The target is a Flavobacterium protein containing a T9SS type A sorting domain. Its binding site is a patch of strands and neighbouring loops, approached here by a helical minibinder of 72 residues.

Target sequence: YGYYYGGKTCAITVPGGTPEPTPVDFTRDAVSDSPLANEFTAVAYPNPFNDSFNLDIKGNHTAPVQVTVYDMMGRLLESNTITVDQANNTNIGANYPTGVYNVVVTQGEEVKMVRVVKQ

Starting binder: SMYKRMLDEMMENLIRNFRRAPRRKIRIYIMLLESNFEVLSQYMSEEEYREAKRHYDELKPEMERRLREIAQ

Here is the predicted structure of the unmutated complex.
């Protein structure tokens, strides 16, 4: 996190002066066609969910992911270290009460958080 | 309201845990708190939200100080 970064050097977040690198396209129109391995994403579906939800994690599928679920009090409800394929085939939340939950998916230094709603 | 109390309690727990938490945990806690503010604000009155936000703004320097202490 560059802006409050602990007394070391101030990473200069360039406040402006964005060069306008014009339309440099990430030009793989079929963007997902080559999932660039280093593009880490996570979504949950269905969301909202009534029974349970699944994750759709795209990332380095040869490395494990940690899937951690927290409630709105910040309490840890479950934590699993599994493969991307296992995470994408796991139902989560079947025994959760109605409410909102934060799902944190970690792989190495990558962290994504997905908010899910149980109805 | 109960939702404001949930946010306040979470912030208090984060302050206690920040003293011993590794940097990655602190980052995750900040992400959780930001997400919870976004969600719970829709269930609070505007006055409750401003009060919770003010509490967070008072907490933020403490979190930044703690992160500086554990950074090199």
């Amino acid at each position: 996190y560059g802006y409050y970064y602990g007394g070391k050097t101030c990473a200069i977040t360039v406040p402006g002066g964005t060069p306008e690198p014009t339309p440099v396209d990430f030009t793989r129109d079929a963007v997902s066609d080559s999932p660039l391995a280093n593009e880490f994403t996570a979504v949950a579906y269905p969301n909202p969910f009534n029974d349970s939800f699944n994750l759709d994690i795209k990332g380095n599928h040869t490395a494990p992911v940690q899937v951690t679920v927290y409630d709105m009090m910040g309490r840890l409800l479950e934590s699993n270290t599994i493969t991307v394929d296992q995470a994408n085939n796991t139902n989560i939340g079947a025994n959760y009460p109605t409410g909102v939950y934060n799902v944190v998916v970690t792989q190495g230094e990558e962290v994504k958080m997905v908010r899910v709603v149980k109805q | 309201s109960m939702y404001k109390r949930m946010l306040d309690e979470m912030m208090e727990n984060l302050i206690r845990n920040f003293r011993r938490a590794p940097r990655r945990k602190i980052r995750i806690y900040i992400m959780l708190l930001e997400s919870n503010f976004e969600v719970l604000s829709q269930y609070m009155s505007e006055e409750e939200y401003r009060e919770a936000k003010r509490h967070y703004d008072e907490l933020k320097p403490e979190m930044e100080r703690r992160l500086r202490e554990i950074a090199q």

The target's strands present Tyr70, Asn102, Val104, Val111, Met113 and Arg115, and a loop adds Met72 and Met73. Every structure and effect on binding here is computed, not measured. Substitutions are always in the binder, and each mutant is compared with the baseline, the best design so far.

## Mutant 1

Glu64, in helix 3, has no steady target contact. After Glu64 to Lys, how well does this binder bind?

Result: Probably about as well as before, so the baseline stands. Lys also makes no steady contact, which may explain why reversing the charge matters little.

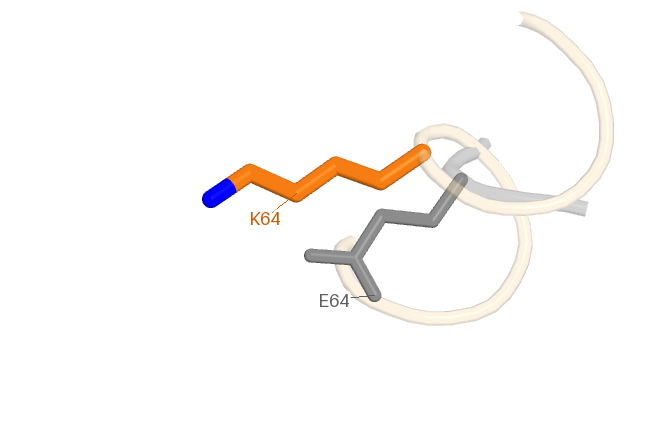
Glu64 to Lys, with no target residue nearby; close-ups show old side chains gray, new ones orange and target residues blue. Here and below, any dashes link polar atoms that lie close in one sampled model; the text counts only contacts that most of the models share.

## Mutant 2

Leu32, in helix 2, rests on the target's Tyr70, Asn102 and Met113, while Arg68, in helix 3, has no steady partner. Is binding lost with Leu32 to Gly and Arg68 to Trp?

Result: Yes, predicted binding declines sharply, and no reliable pose emerges. Glycine plausibly leaves a cavity and loosens the helix, though Trp may contribute.

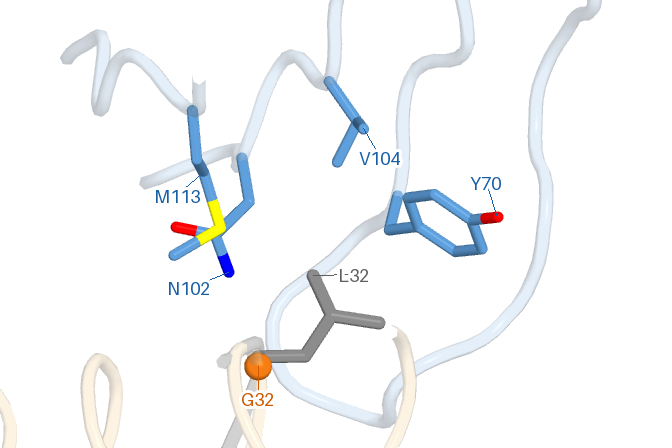
Leu32 to Gly beside target Tyr70, Asn102 and Met113.

## Mutant 3

Glu64 still has no steady target contact. What is your call on Glu64 to Asn: keep, cut or indifferent?

Result: Cut; predicted binding worsens and the pose becomes uncertain. Contacts do not explain this. Asn may suit a helix less well than Glu or Lys.

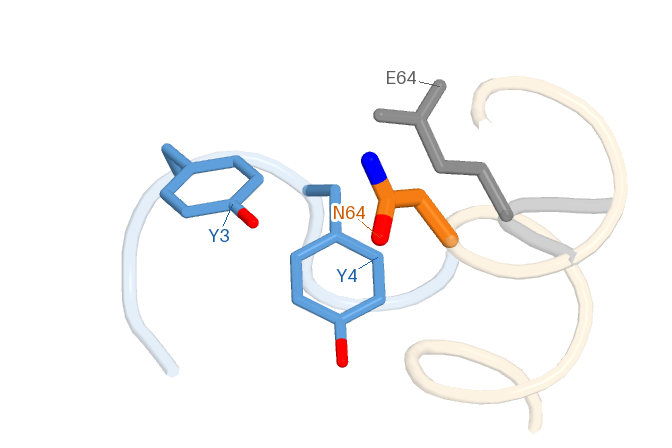
Glu64 to Asn, with target Tyr3 and Tyr4.

## Mutant 4

Along helix 2, Ile28 touches target Tyr70 and Val104, Leu32 sits beside it, Ser35 hydrogen-bonds to target Asn102, and Glu38 forms a salt bridge with target Arg115. How does a mutant combining Ile28 to Glu, Leu32 to Val, Ser35 to Gly and Glu38 to Met fare?

Result: It is predicted to fare far worse, with no dependable pose. Hydrophobic packing and polar pairing are probably both disrupted, so no single substitution can be blamed.

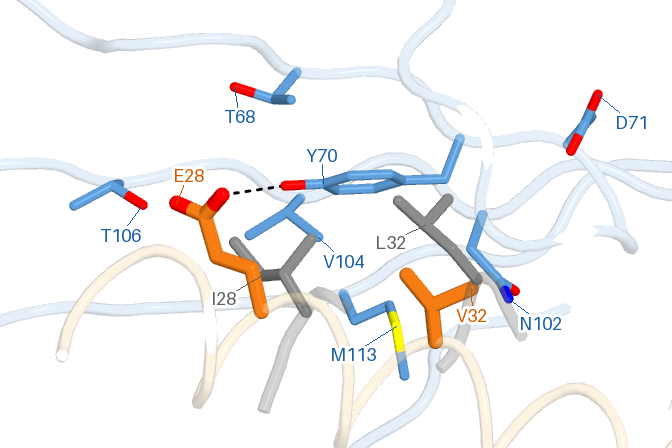
Leu32 to Val and Ile28 to Glu near target Tyr70, Val104 and Met113.

## Mutant 5

Asn36, in helix 2, hydrogen-bonds to the target's Asn102 and Met72 backbone, and Glu38 pairs with target Arg115. In what direction, if any, would Asn36 to Glu and Glu38 to Pro move binding?

Result: Steeply downward in the prediction, leaving the pose unresolved. Glu cannot donate hydrogen bonds as Asn does, and proline removes the charge and probably distorts the helix.

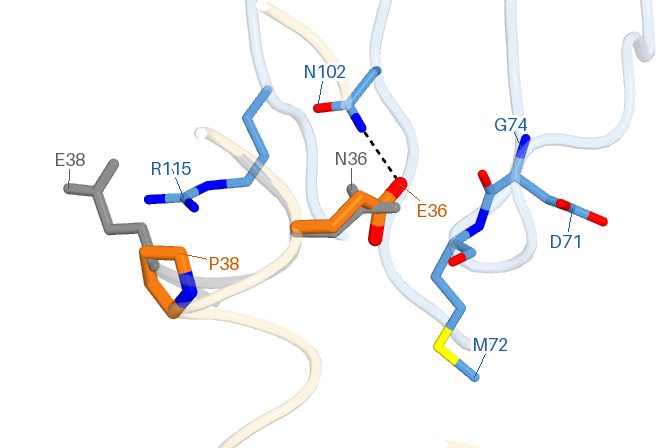
Asn36 to Glu and Glu38 to Pro near target Met72, Asn102 and Arg115.

## Mutant 6

Met6, in helix 1, leans on target Met72 and Met73; Asn36 and Glu38 make their polar contacts, and Glu64 makes none. After Met6 to Tyr, Asn36 to His, Glu38 to Ile and Glu64 to Ile, how well does this binder bind?

Result: Probably much less well, and it cannot be placed reliably. The lost salt bridge and bulky rings near the target's loop are both suspects.

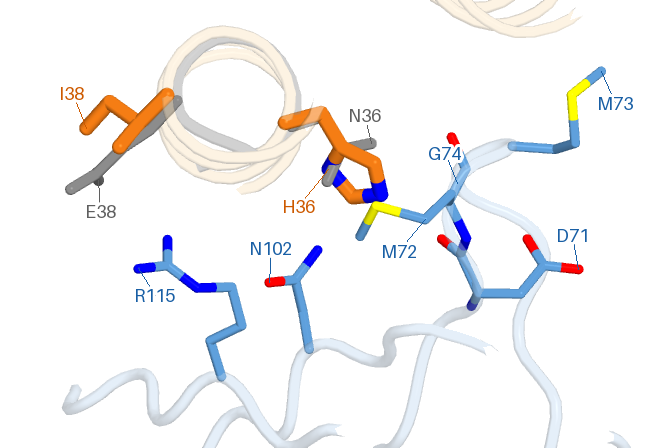
Asn36 to His and Glu38 to Ile near target Met72, Asn102 and Arg115.

## Mutant 7

Glu38 offers its negative charge to target Arg115. Is binding lost with Glu38 to Arg alone?

Result: Yes, predicted binding declines, with no trustworthy pose. An attraction between opposite charges presumably becomes a repulsion.

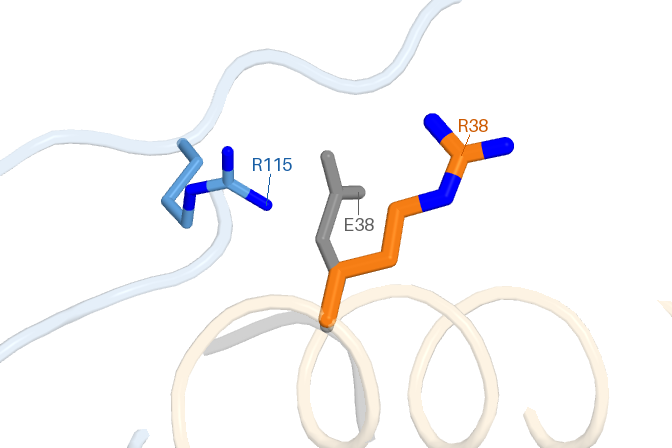
Glu38 to Arg beside target Arg115.

## Mutant 8

Glu9, in helix 1, lies against target Met73, and Arg24, in helix 2, grazes target Thr106 and Gly108. Keep, cut or indifferent on Glu9 to Thr with Arg24 to Leu?

Result: Keep; predicted binding improves, making this the baseline. Thr9 has no steady contact, while Leu24 brushes the same residues as before plus target Val111. Leucine may suit this nonpolar edge, but neither substitution is tested alone.

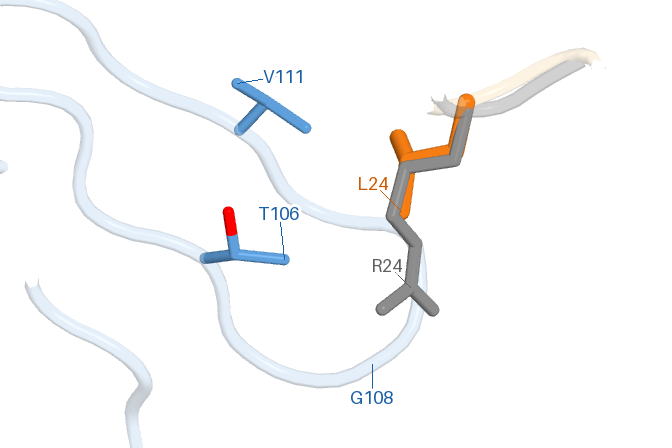
Arg24 to Leu near target Thr106, Gly108 and Val111.

## Mutant 9

Ile28 now rests on target Val104, and Glu46, in helix 3, has no steady partner. How does the mutant with Ile28 to Met and Glu46 to Asp fare?

Result: Far worse in the model, without a settled pose. Flexible Met may fit less snugly than branched Ile, although Asp could also weaken its helix.

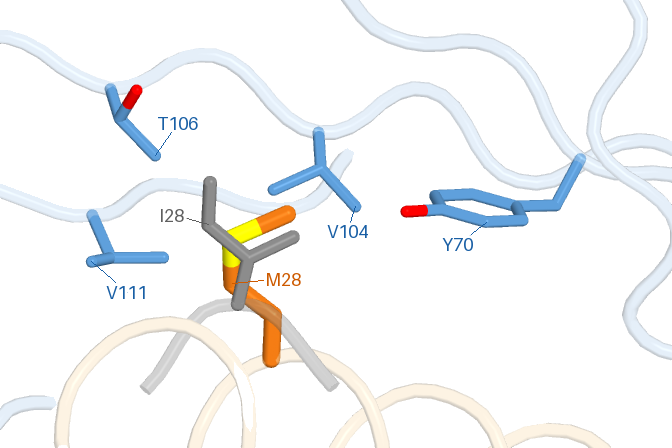
Ile28 to Met near target Tyr70 and Val104.

## Mutant 10

Ile26, in helix 2, makes no steady target contact. Which way, if any, would Ile26 to Val move binding?

Result: Strongly upward in the prediction, giving a new baseline. Val26 makes no steady contact either, but the pose shifts and the binder's Arg27 meets target Val111. The effect seems indirect, perhaps through altered packing within the binder.

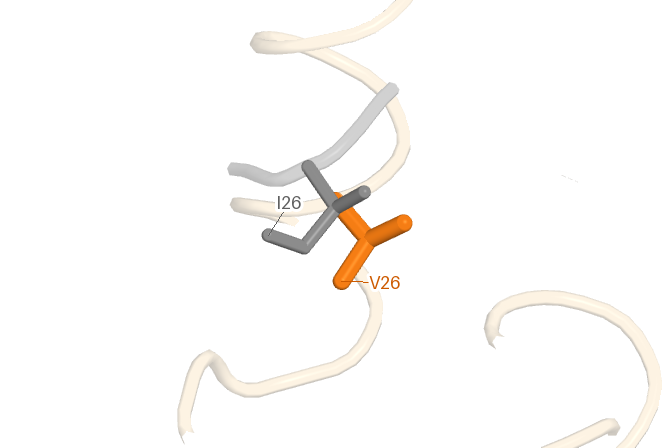
Ile26 to Val, with no target residue close enough to draw.

## Mutant 11

Val39, in helix 2, touches target Met72, Val100 and Arg115. After Val39 to Tyr, how well does this binder bind?

Result: Probably about as well, so Val stays. Tyr retains Val100 and Arg115 but loses Met72, suggesting room for a ring with no net benefit.

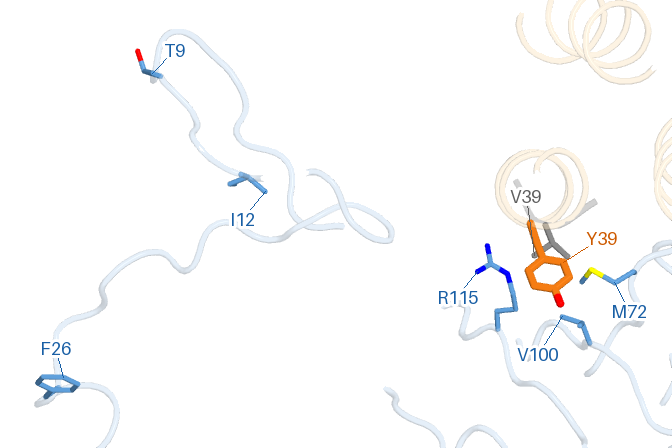
Val39 to Tyr near target Met72, Val100 and Arg115.

## Mutant 12

Ile28 sits on target Val104, and Tyr43, ending helix 2, skims target Thr9 and Cys10. Is binding lost with Ile28 to Ser and Tyr43 to Leu?

Result: Yes, predicted binding falls greatly and the pose is unreliable. Small, polar Ser probably cannot cover Val104, though Leu43 may share the blame.

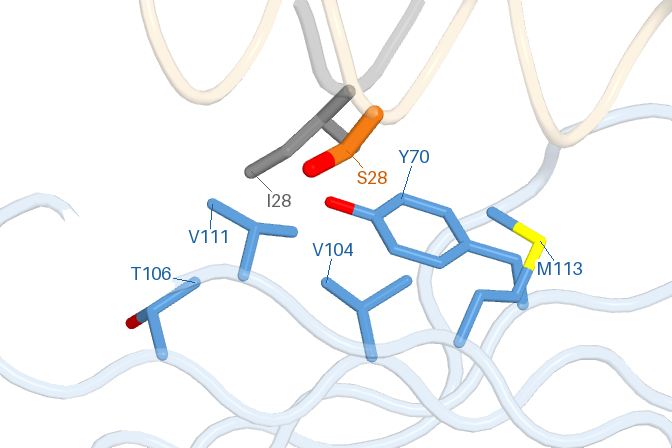
Ile28 to Ser near target Tyr70 and Val104.

## Mutant 13

Arg27, in helix 2, touches target Val111 and hydrogen-bonds to the target's Glu109 backbone; Glu38 pairs with target Arg115. What is your call on Arg27 to His with Glu38 to Gln?

Result: Cut; predicted binding worsens greatly. His27 only grazes Val111, and Gln38 trades the salt bridge for a hydrogen bond. In the shifted pose, the binder's Met10 gains target Gly74 and its Leu40 loses target Met72. Both weakened polar links probably matter.

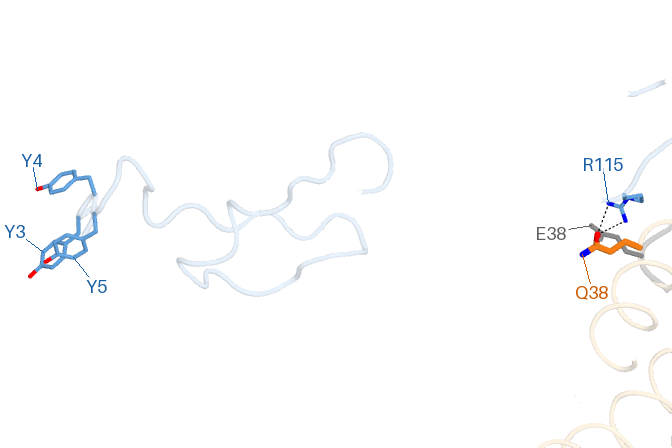
Glu38 to Gln, with target Arg115 and Tyr3 to Tyr5.

## Mutant 14

Met10, in helix 1, lies against target Met73, and Glu38 holds its salt bridge. How does Met10 to Gln with Glu38 to Gln fare?

Result: It is expected to fare far worse. The pose shifts; Gln10 still meets Met73, but Gln38 hardly reaches target Arg115. Losing the charge is again a plausible cause, though not an isolated one.

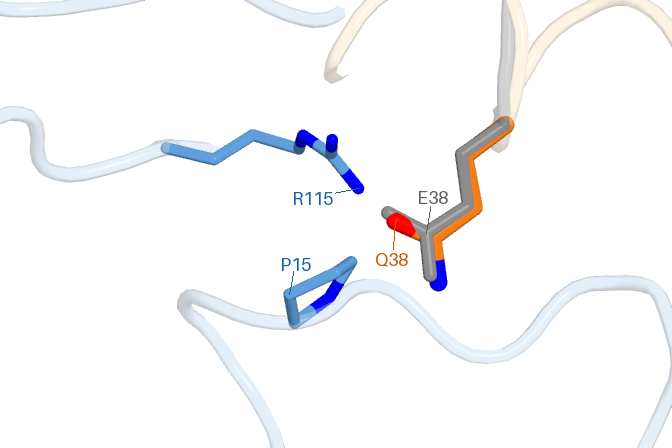
Glu38 to Gln, with target Arg115 and Pro15.

## Mutant 15

Ile28 covers target Val104. In what direction, if any, would Ile28 to Leu alone move binding?

Result: Sharply downward in the model, with no dependable pose. Leu matches Ile in size and hydrophobicity but branches farther from the backbone, so shape appears to matter here.

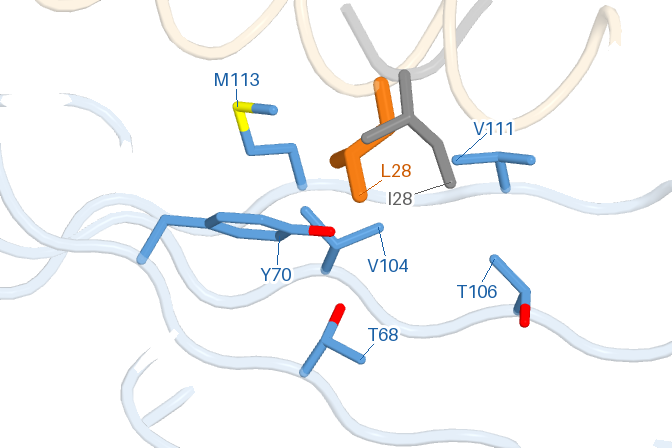
Ile28 to Leu near target Tyr70, Val104 and Val111.

## Mutant 16

Met2, in helix 1, has no steady partner, and Gln42, in helix 2, touches target Tyr4. After Met2 to Ile and Gln42 to Glu, how well does this binder bind?

Result: Probably about the same, and the baseline stands. Neither new residue makes steady contact, so the Tyr4 contact looks dispensable.

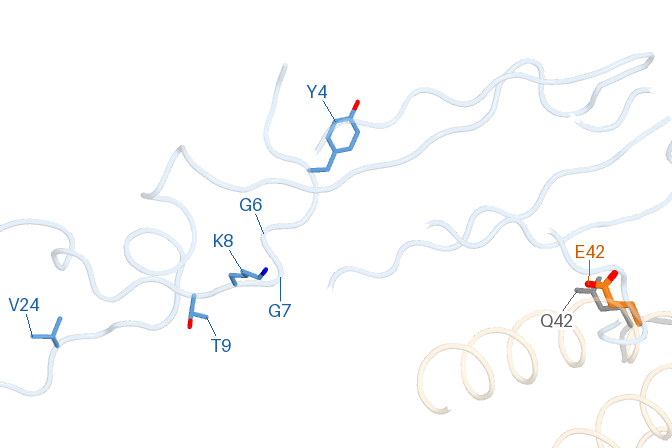
Gln42 to Glu near target Tyr4 and Lys8.

## Mutant 17

Leu7, Met11 and Asn17 in helix 1, and Arg20 in the following loop, all lack steady target contacts. Is binding lost with Leu7 to Ala, Met11 to Phe, Asn17 to Ala and Arg20 to Asn?

Result: No, predicted binding is gained, and this becomes the baseline. None of the four makes steady contact, but the pose shifts. The binder's Asn13 and Asn36 gain hydrogen bonds to the backbone of target Met73 and Asp71, respectively. Together, the substitutions may reseat helix 1.

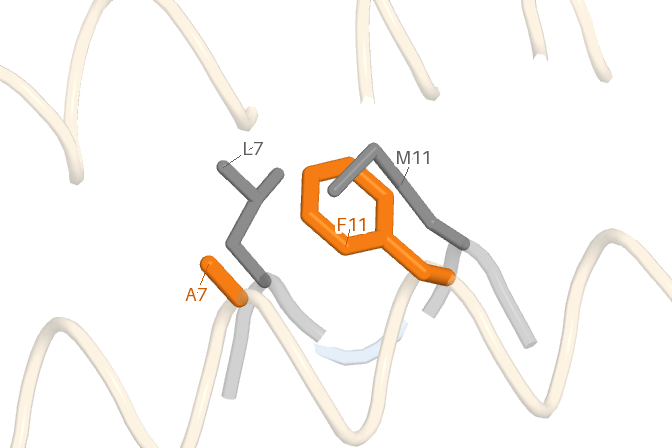
Leu7 to Ala and Met11 to Phe, with no target residue nearby.

## Mutant 18

Thr9 now lies against target Met73. Keep, cut or indifferent on Thr9 to Val?

Result: Cut; predicted binding worsens. Val keeps the Met73 contact, and the binder's Leu14 and Ile28 gain target Gly74 and Val111, respectively. However, its Met6 loses target Met72, Leu24 loses Val111 and Ile28 loses Tyr70. Replacing the hydroxyl with a methyl may subtly unsettle the fit.

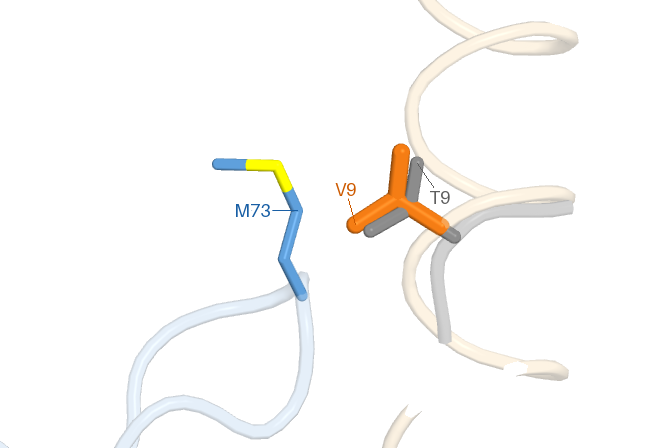
Thr9 to Val beside target Met73.

## What this target wants

The best design is mutant 17, which also carries the substitutions of mutants 8 and 10. Its modelled interface is confident, and its predicted binding is far better than at the start.

Final binder: SMYKRMADTMFENLIRAFRNAPRLKVRIYIMLLESNFEVLSQYMSEEEYREAKRHYDELKPEMERRLREIAQ

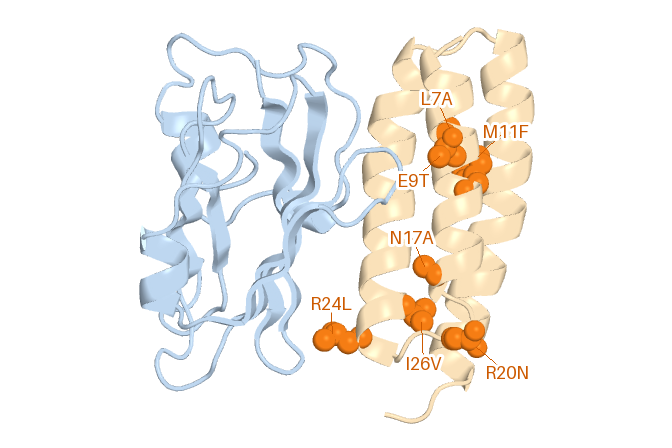
The final complex, with the target pale blue, the binder pale orange and substituted side chains as orange spheres.

The predictions favor a hydrophobic face on helix 2. Ile28, whose exact shape seems important, covers the target's Tyr70 and Val104, with Leu24, Met31 and Leu32 extending the face toward target Val111 and Met113. Val39 and Leu40 meet target Met72, while Met6, Thr9 and Met10 bring helix 1 against target Met73.

Around that face, the models favor a negative Glu38 opposite target Arg115, small polar Ser35 and Asn36 at target Asn102, and Asn13 and Arg27 bonding to the backbone of target loops. Apart from Glu38, support for these polar residues comes from contacts or combined substitutions.

The predictions argue against replacing Ile28, removing or reversing the charge at position 38, and putting glycine or proline in the binding helix. They also favor exploring positions outside the interface, where a change as small as Ile26 to Val can improve the modelled fit.